The target was a DUF4160 domain-containing protein from Longimicrobium.

Target sequence: MPVVLREDGWKFVIYPNDHPPPHVHVRRAGGIRVKVLLPHSGESVRIVWFRDGPPLEAARAGLLVEKHADVLLAAWERIHGLP

Starting nanobody, numbered sequentially along the chain: QVQLVESGGGPVEAGGSLRLSCAASGRDISSYAMAWFRQAPGKEREFLSVLFPGRPSASIADSVKGRFTMSRDPAKITVYLQMNGLKPEDTAVYYCAAIGVDYSSGSGNPDAGVDWGQGTQVTVSS

Backbone model:
Amino acid sequence: MPVVLREDGWKFVIYPNDHPPPHVHVRRAGGIRVKVLLPHSGESVRIVWFRDGPPLEAARAGLLVEKHADVLLAAWERIHGLP
Amino acid sequence: QVQLVESGGGPVEAGGSLRLSCAASGRDISSYAMAWFRQAPGKEREFLSVLFPGRPSASIADSVKGRFTMSRDPAKITVYLQMNGLKPEDTAVYYCAAIGVDYSSGSGNPDAGVDWGQGTQVTVSS
């Protein structure tokens, strides 16, 4: 699993074969899975979907993505061959 | 702690529109995610939308996408939920929530560290 960041039991995963727009999969062990759009071209962090957890945990995952947005977007660009 | 007061609810005919407001006081909410939920009688709270700090557009739940939009008035520390094309199944108490970033520490309680409003009733007649 291509984990690009870990924080307090959260894992941030970017798959090499995923397609634009830039996004990250956010997970907790034995818990919620969330797909979150990364901020790009003036657009917000946005929850695409979540499974296996409550909606409030999905919102927290989104806040963590916002907190680390620059690092995660740089990781997306590195993994998908963007300069 | 953020103090939240929802308003703008009430009776509305099917196909109609309402604009809900959530006024925040007591703290600066610039670093909070602001969210709307609803709860119909006998059901669990349903996530509707969340607006993250410093961003112009919100995430909207699939169940209401295309009908509901969320916005913020930066000058007044107020968030809005614009509801169009209302249906009888939208009848519920609507809640505003303020969610801080430090909540990632994993308390096990999904409501811990969240400030909720008292709710505003929306009733859609057929």

All structures and outcomes below came from prediction, not measurement, and real binding may differ.

## Mutant 1

The binder received aspartate in place of Pro56 (CDR2) and isoleucine in place of Val101 (CDR3); predicted binding was enhanced. The starting design had no reliable placement on the target. Now Ile101 rested against the target's helical Leu63 and Leu64, a natural match for a hydrophobic side chain, while Asp56 grazed its Ser44. Neither swap could be credited alone, and both entered the working design.

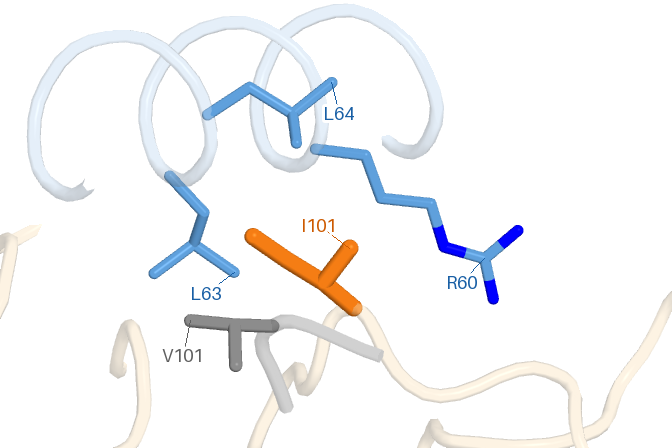
Isoleucine in place of Val101 near the target's Arg60, Leu63 and Leu64, with the old side chain gray, the new one orange and target residues blue. Each close-up shows one of several predicted models, with close polar atoms joined by dashes; the discussion ignores those that don't recur across predictions.

## Mutant 2

One would expect the variant with asparagine in place of Phe52 (CDR2) to bind far more weakly than the working design. The ring had covered the target's Val45, Ile47, Ala59, Gly62 and Leu63, and without it no dependable complex formed. In this arrangement, a small amide alone apparently could not make up for that hydrophobic cover. Phe52 stayed.

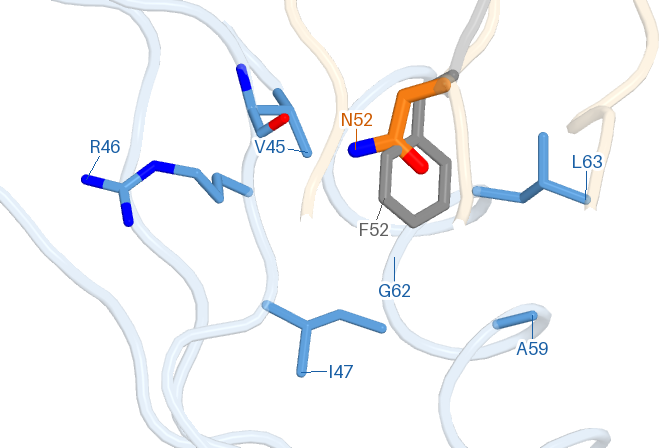
Asparagine in place of Phe52, with the target's Val45, Ile47, Ala59 and Leu63.

## Mutant 3

Glutamine in place of Val50, tyrosine in place of Arg55 (both CDR2) and phenylalanine in place of Ile101 seemed to leave predicted affinity much lower. Val50 had brushed the target's Ile47 and Ala59, Arg55 had lain against its Pro39 and Ser44 and paired with Glu66, and Ile101 had met its two leucines. The mutant could not be placed reliably and was dropped. The lost charge pair, new polarity or extra bulk could each have been responsible.

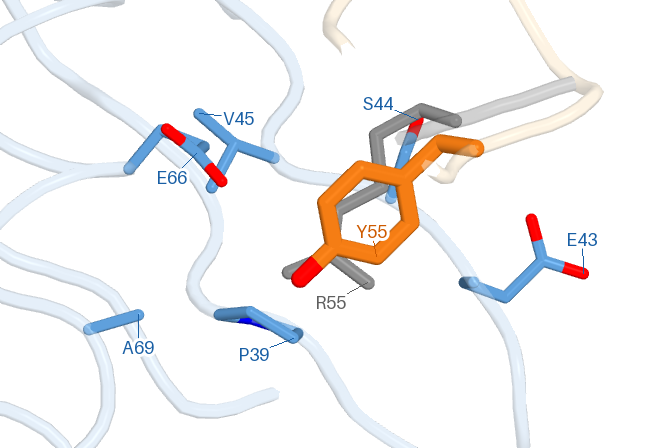
Tyrosine in place of Arg55, with the target's Pro39, Ser44 and Glu66.

## Mutant 4

Phenylalanine in place of Gly113 (CDR3) gave what was likely a poorer binder than the working design. The glycine had only skimmed the target's Arg60, and the mutant's position was uncertain. The loop may have needed glycine's flexibility or lacked room for a ring, so Gly113 was kept.

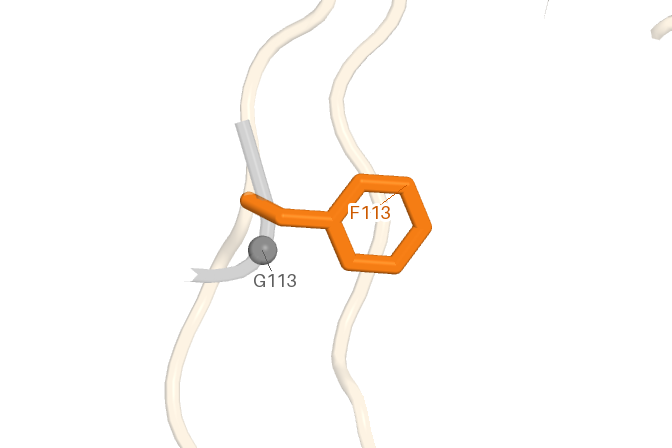
Phenylalanine in place of Gly113, with no target residue near enough to draw.

## Mutant 5

Aspartate in place of Gly106 (CDR3) strengthened the modelled interaction. Neither residue touched the target consistently, so contacts did not explain the gain, though replacing glycine might have steadied the loop. Asp106 joined the working design.

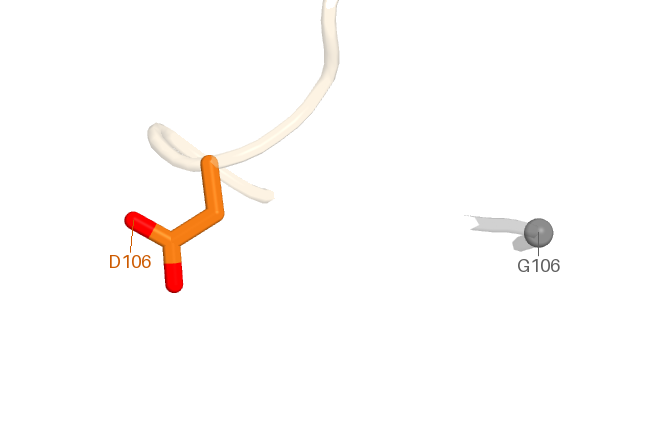
Aspartate in place of Gly106, with no target residue within drawing range.

## Mutant 6

Isoleucine in place of Arg55, with serine in place of Pro110 and lysine in place of Ala112 in CDR3, was predicted to be highly detrimental. Arg55 had by now settled against the target's Gly42, with a backbone hydrogen bond to its Ser44; the other two had no lasting contact. No credible complex remained. Either the CDR2 contact or the shape of CDR3 may have suffered, and the swaps were discarded.

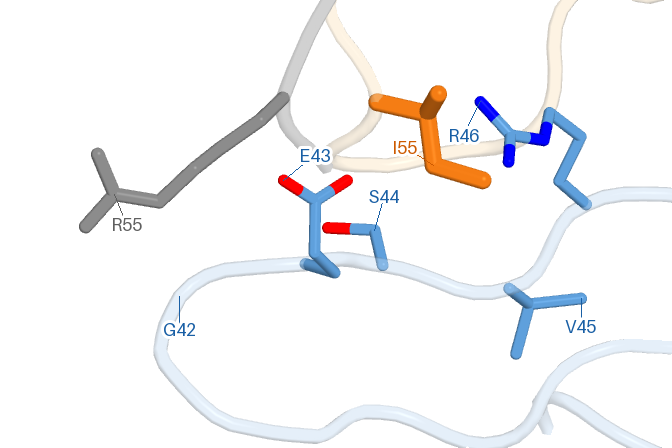
Isoleucine in place of Arg55, beside the target's loop from Gly42 to Val45.

## Mutant 7

This mutant had aspartate in place of Ser59 (CDR2), leucine in place of Tyr103 and glutamate in place of Ser105 (both CDR3); computed binding was greatly diminished. Ser59 had sat against the target's Ile47 and hydrogen-bonded to its backbone, while Tyr103 and Ser105 had grazed the target's Arg60 and Arg28, respectively. The binder lost its defined position, and nothing was kept. Aspartate was a plausible culprit, since it cannot donate a side-chain hydrogen bond as serine does.

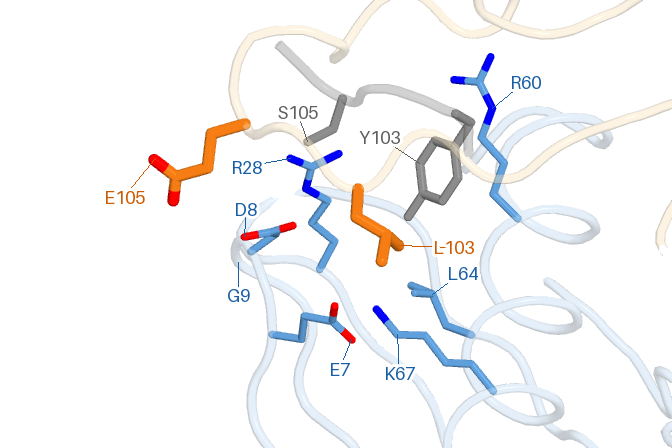
Leucine in place of Tyr103 and glutamate in place of Ser105, with the target's Arg28, Arg60, Leu64 and Lys67.

## Mutant 8

With lysine in place of Phe52 and histidine in place of Tyr103, one would expect much weaker binding than from the working design. Phe52 had still covered the hydrophobic patch around the target's Ile47 and Leu63, whereas Tyr103 had scarcely reached its Arg60. The mutant found no trustworthy placement and was set aside. Burying a charge in that patch seemed the likelier cause.

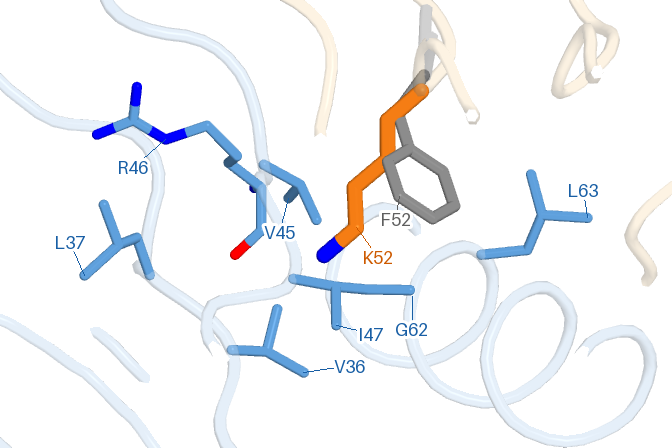
Lysine in place of Phe52, with the target's Val45, Ile47, Gly62 and Leu63.

## Mutant 9

It appeared that glycine in place of Ala33 (CDR1) left predicted affinity higher. Alanine had pressed on the target's Leu63, which glycine only brushed, and the binder moved. Its Phe52 left the target's Ile47, Ala59 and Gly62, its framework Phe47 took over Ile47 and Ala59, and its Val50 reached Leu63. Removing a methyl group may have allowed this reseating. Gly33 was carried forward.

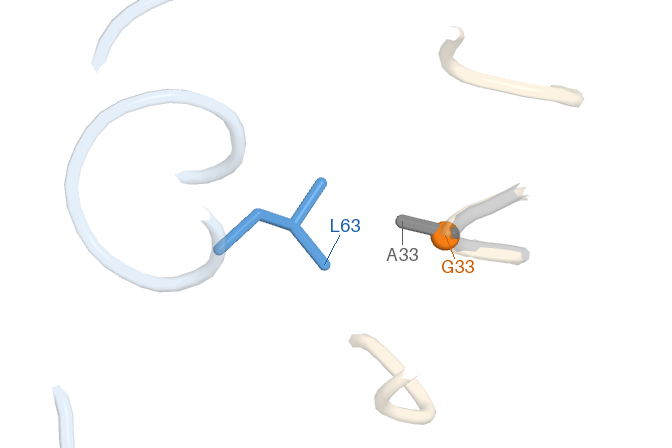
Glycine in place of Ala33, next to the target's Leu63.

## Mutant 10

Tyrosine in place of Phe52, lysine in place of Pro53 and threonine in place of Ser57, all in CDR2, likely made a far poorer binder. Phe52 had lain on the target's Val45, Leu63 and Glu66, with Pro53 lightly touching its Leu63 and Ser57 its Ser44. The predicted complex became unreliable, perhaps partly because proline had held the loop's shape. The working design stood.

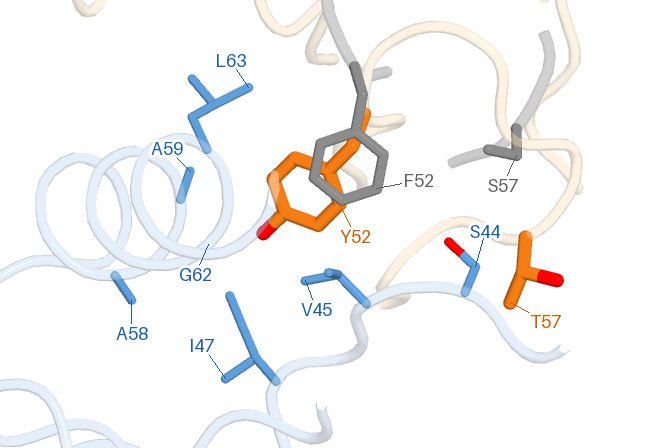
Tyrosine in place of Phe52 and threonine in place of Ser57, with the target's Ser44, Val45 and Leu63.

## Mutant 11

Leucine in place of Ile101, asparagine in place of Asp102 and leucine in place of Val114, all in CDR3, sharply weakened the computed interaction. Ile101 had rested on the target's Leu63 and Val114 on its Leu56, while Asp102 had formed a salt bridge with its Lys67. No convincing arrangement survived, and all were rejected. Side-chain shape along this helix may have mattered, but the swaps were not separated.

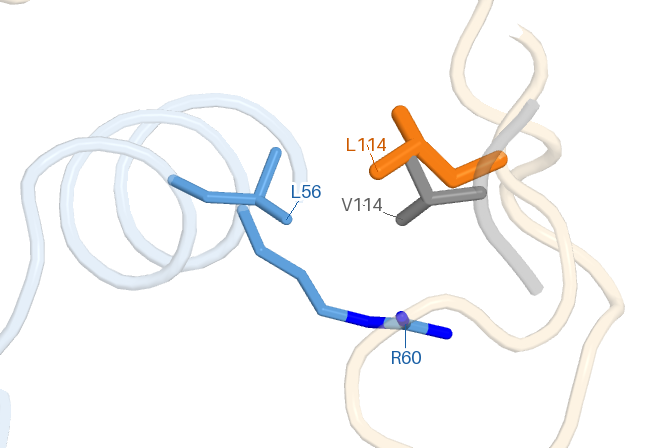
Leucine in place of Val114, with the target's Leu56 and Arg60.

## Mutant 12

Serine in place of Asp102 was predicted to be roughly neutral for binding. The salt bridge with the target's Lys67 disappeared, and serine made no regular contact. The pair evidently added little, as often happens with solvent-exposed charges, which pointed toward the leucines in the previous mutant. The working design kept Asp102.

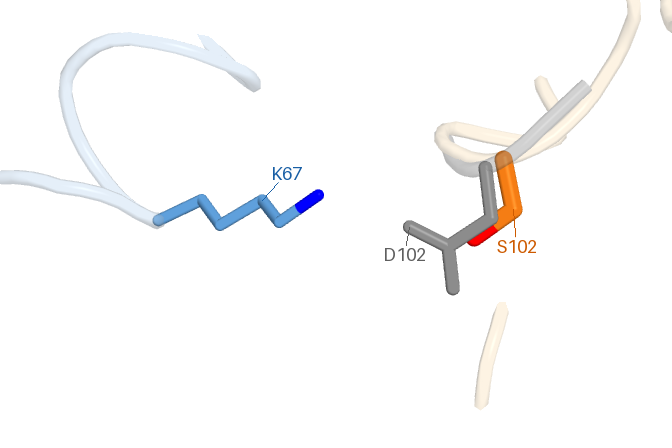
Serine in place of Asp102, near the target's Lys67.

## Mutant 13

The swap was leucine in place of Ile99 (CDR3); modelled binding was diminished. Leucine retained isoleucine's contacts with the target's Leu56 and Leu63 and also reached its Arg60, so no lost contact explained the decline. Isoleucine's branching near the backbone may have fitted better, and it was retained.

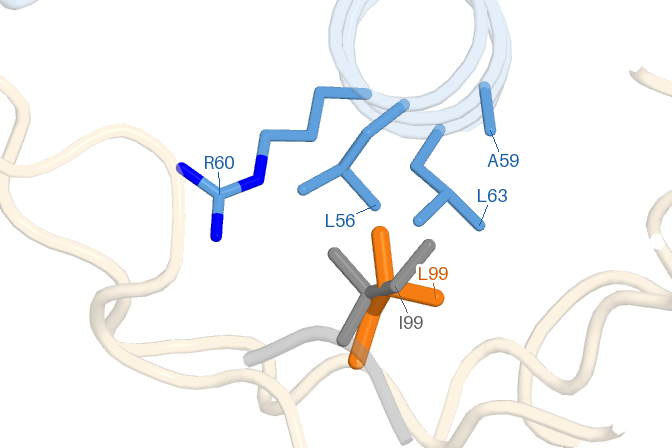
Leucine in place of Ile99, with the target's Leu56, Arg60 and Leu63.

## Mutant 14

One would expect tyrosine in place of Phe52, on its own, to bind more weakly than the working design. Tyrosine still lay against the target's Val45, Leu63 and Glu66, and added contact with Gly62 and a hydrogen bond to the Val45 backbone. These gains did not account for the result; perhaps the longer ring system was crowded. The milder loss suggested that the other swaps had contributed in mutant 10. Phe52 remained.

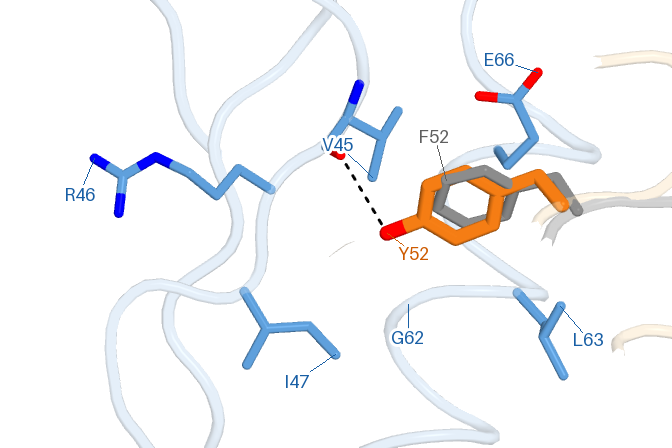
Tyrosine in place of Phe52, with the target's Val45, Gly62, Leu63 and Glu66.

## Mutant 15

Alanine in place of Gly33, asparagine in place of Ser57 and glutamate in place of Ala112 seemed to leave predicted affinity lower. Ala33 leaned on the target's Leu63 again, Asn57 skimmed Glu43 through Arg46 rather than just Ser44, and Glu112 kept the backbone hydrogen bond to Arg60. The rearrangement of mutant 9 was reversed: the binder's Phe52 reclaimed its old patch, while its Phe47 and Val50 lost their gains. That suggested a role for alanine while Phe52 was present. None was adopted.

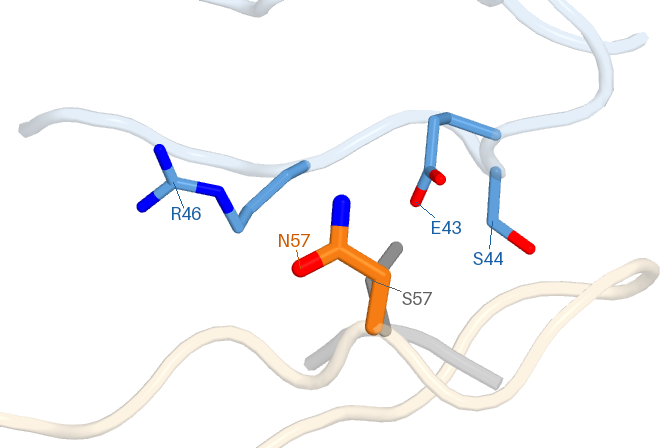
Asparagine in place of Ser57, with the target's Glu43, Ser44 and Arg46.

## Mutant 16

Glutamate in place of Ser59 likely produced a much poorer binder than the working design. Serine had hydrogen-bonded to the backbone of the target's Ile47, and the mutant had no dependable position. Together with mutant 7, this suggested that an acid was unwelcome against that strand. Ser59 stayed.

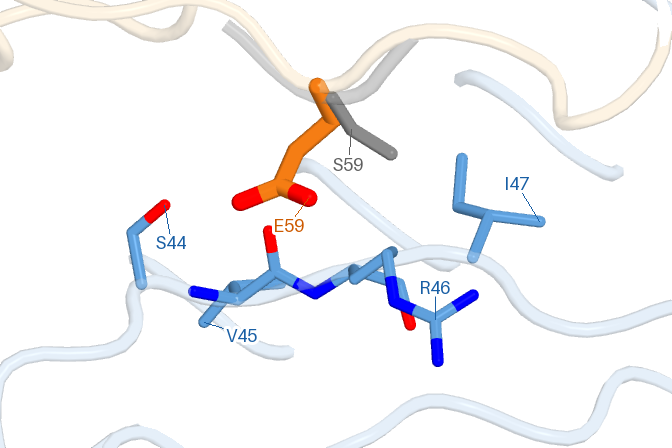
Glutamate in place of Ser59, beside the target's Ser44 through Ile47.

## Mutant 17

Asparagine in place of Phe52 together with threonine in place of Ser59 strengthened the predicted interaction. Asn52 gave up the ring's contact with the target's Val45, stayed against Leu63, and hydrogen-bonded to Glu66 and the Leu63 backbone. Thr59 traded serine's hydrogen bond for close contact with the target's Val45, Ile47 and Gly62. The binder's Val50 gained Ala59 and Gly62, its Ala58 made a backbone hydrogen bond to Ser44, and its Trp116 left Leu56.

Asparagine had fared badly in mutant 2. Here threonine's methyl group and the reseated binder may have covered the hydrophobic patch, freeing the amide for polar partners. Both swaps entered the working design.

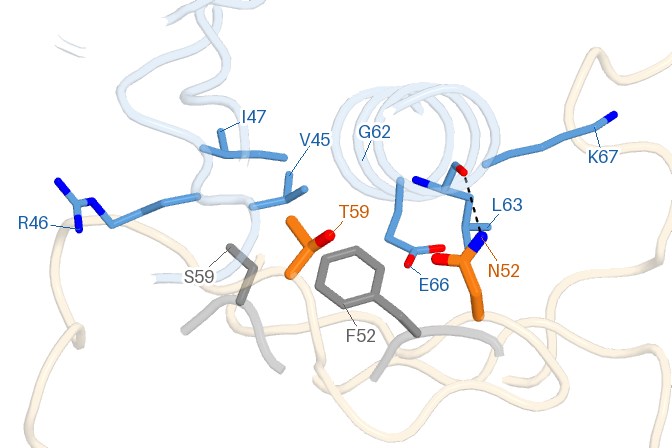
Asparagine in place of Phe52 and threonine in place of Ser59, with the target's Val45, Ile47, Gly62, Leu63 and Glu66.

## Mutant 18

Alanine in place of Gly33, aspartate in place of Gly100 (CDR3) and serine in place of Asp102 were together predicted to be beneficial. Ala33 restored firm contact with the target's Leu63, previously unengaged position 100 now grazed its Arg60, and position 102 was out of contact before and after. The binder's Phe47, Val50 and Tyr103 lost touch with the target's Pro55, Gly62 and Leu64, respectively. Alanine may have fitted more easily with Phe52 gone, though no swap could be singled out. All were kept.

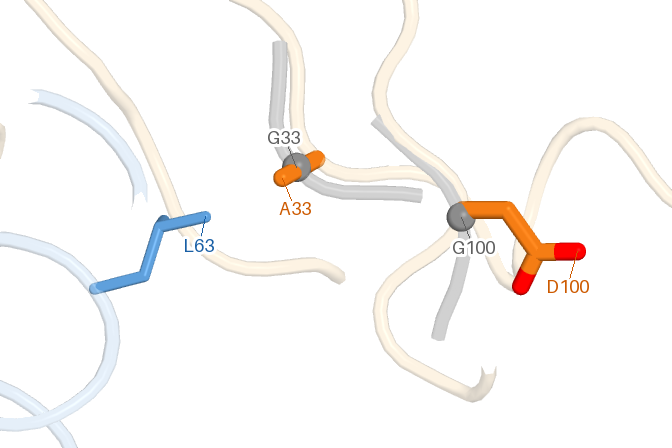
Alanine in place of Gly33 and aspartate in place of Gly100, with the target's Leu63.

## Mutant 19

The binder took phenylalanine in place of Asn52, serine in place of Thr59 and serine in place of Asp106; predicted binding was severely diminished. Asn52 had hydrogen-bonded to the target's Leu63 and Glu66, Thr59 had covered its Val45 and Ile47 and bonded to the Gly62 backbone, and Asp106 had brushed its Arg28. The mutant could not be positioned with confidence and was dropped. The design may have come to rely on the CDR2 pair, although losing Asp106 could also have hurt.

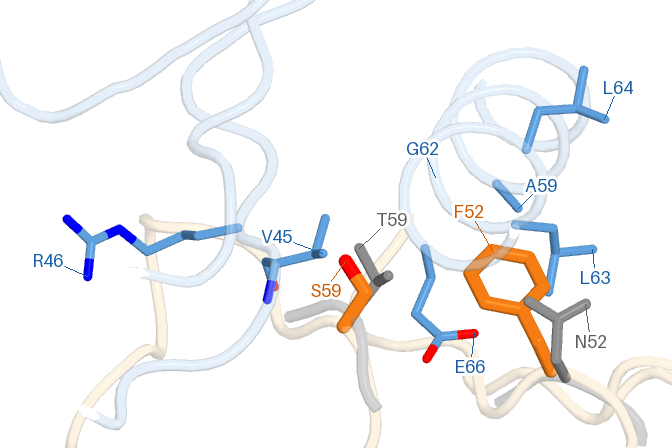
Phenylalanine in place of Asn52 and serine in place of Thr59, with the target's Val45, Gly62, Leu63 and Glu66.

## What the predictions favored

Mutant 18 was the best overall, with a confidently modelled interface and far better predicted binding than the start. It differed from the start at Asn52, Asp56, Thr59, Asp100, Ile101, Ser102 and Asp106.

Final sequence: QVQLVESGGGPVEAGGSLRLSCAASGRDISSYAMAWFRQAPGKEREFLSVLNPGRDSATIADSVKGRFTMSRDPAKITVYLQMNGLKPEDTAVYYCAAIDISYSSDSGNPDAGVDWGQGTQVTVSS

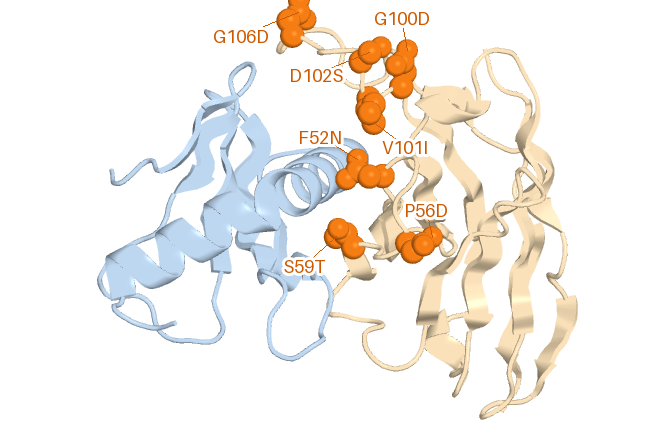
The final complex, with the target pale blue, the binder pale orange and side chains that differ from the start as orange spheres.

The predictions favored closely fitted hydrophobic side chains along the target's helix. The binder's Ala33, Val50 and Ile99 gathered around Leu63, its Phe37, Ile99 and Val114 covered Leu56, and its Phe47 met Ile47 and Ala59.

Along the target's Ser44 to Val48 stretch, they favored a small, uncharged residue at binder position 59, finally threonine, and backbone hydrogen bonds from Ala58, Ile60 and Asp62. At the edges, the binder's Asp62 paired with Arg46, its Arg55 and Asn52 engaged Glu66, and its Ser105 and Ala112 hydrogen-bonded to Arg28 and Arg60, respectively. A salt bridge to the target's Lys67 appeared dispensable.

Binder positions 33, 52 and 59 seemed best chosen together: glycine at 33 was preferred alongside Phe52, while the best design combined Ala33, Asn52 and Thr59. The predictions argued against acids at 59, tyrosine or lysine at 52, leucine at 99 and a bulky ring at 113, and showed that extra contacts alone did not guarantee a better design.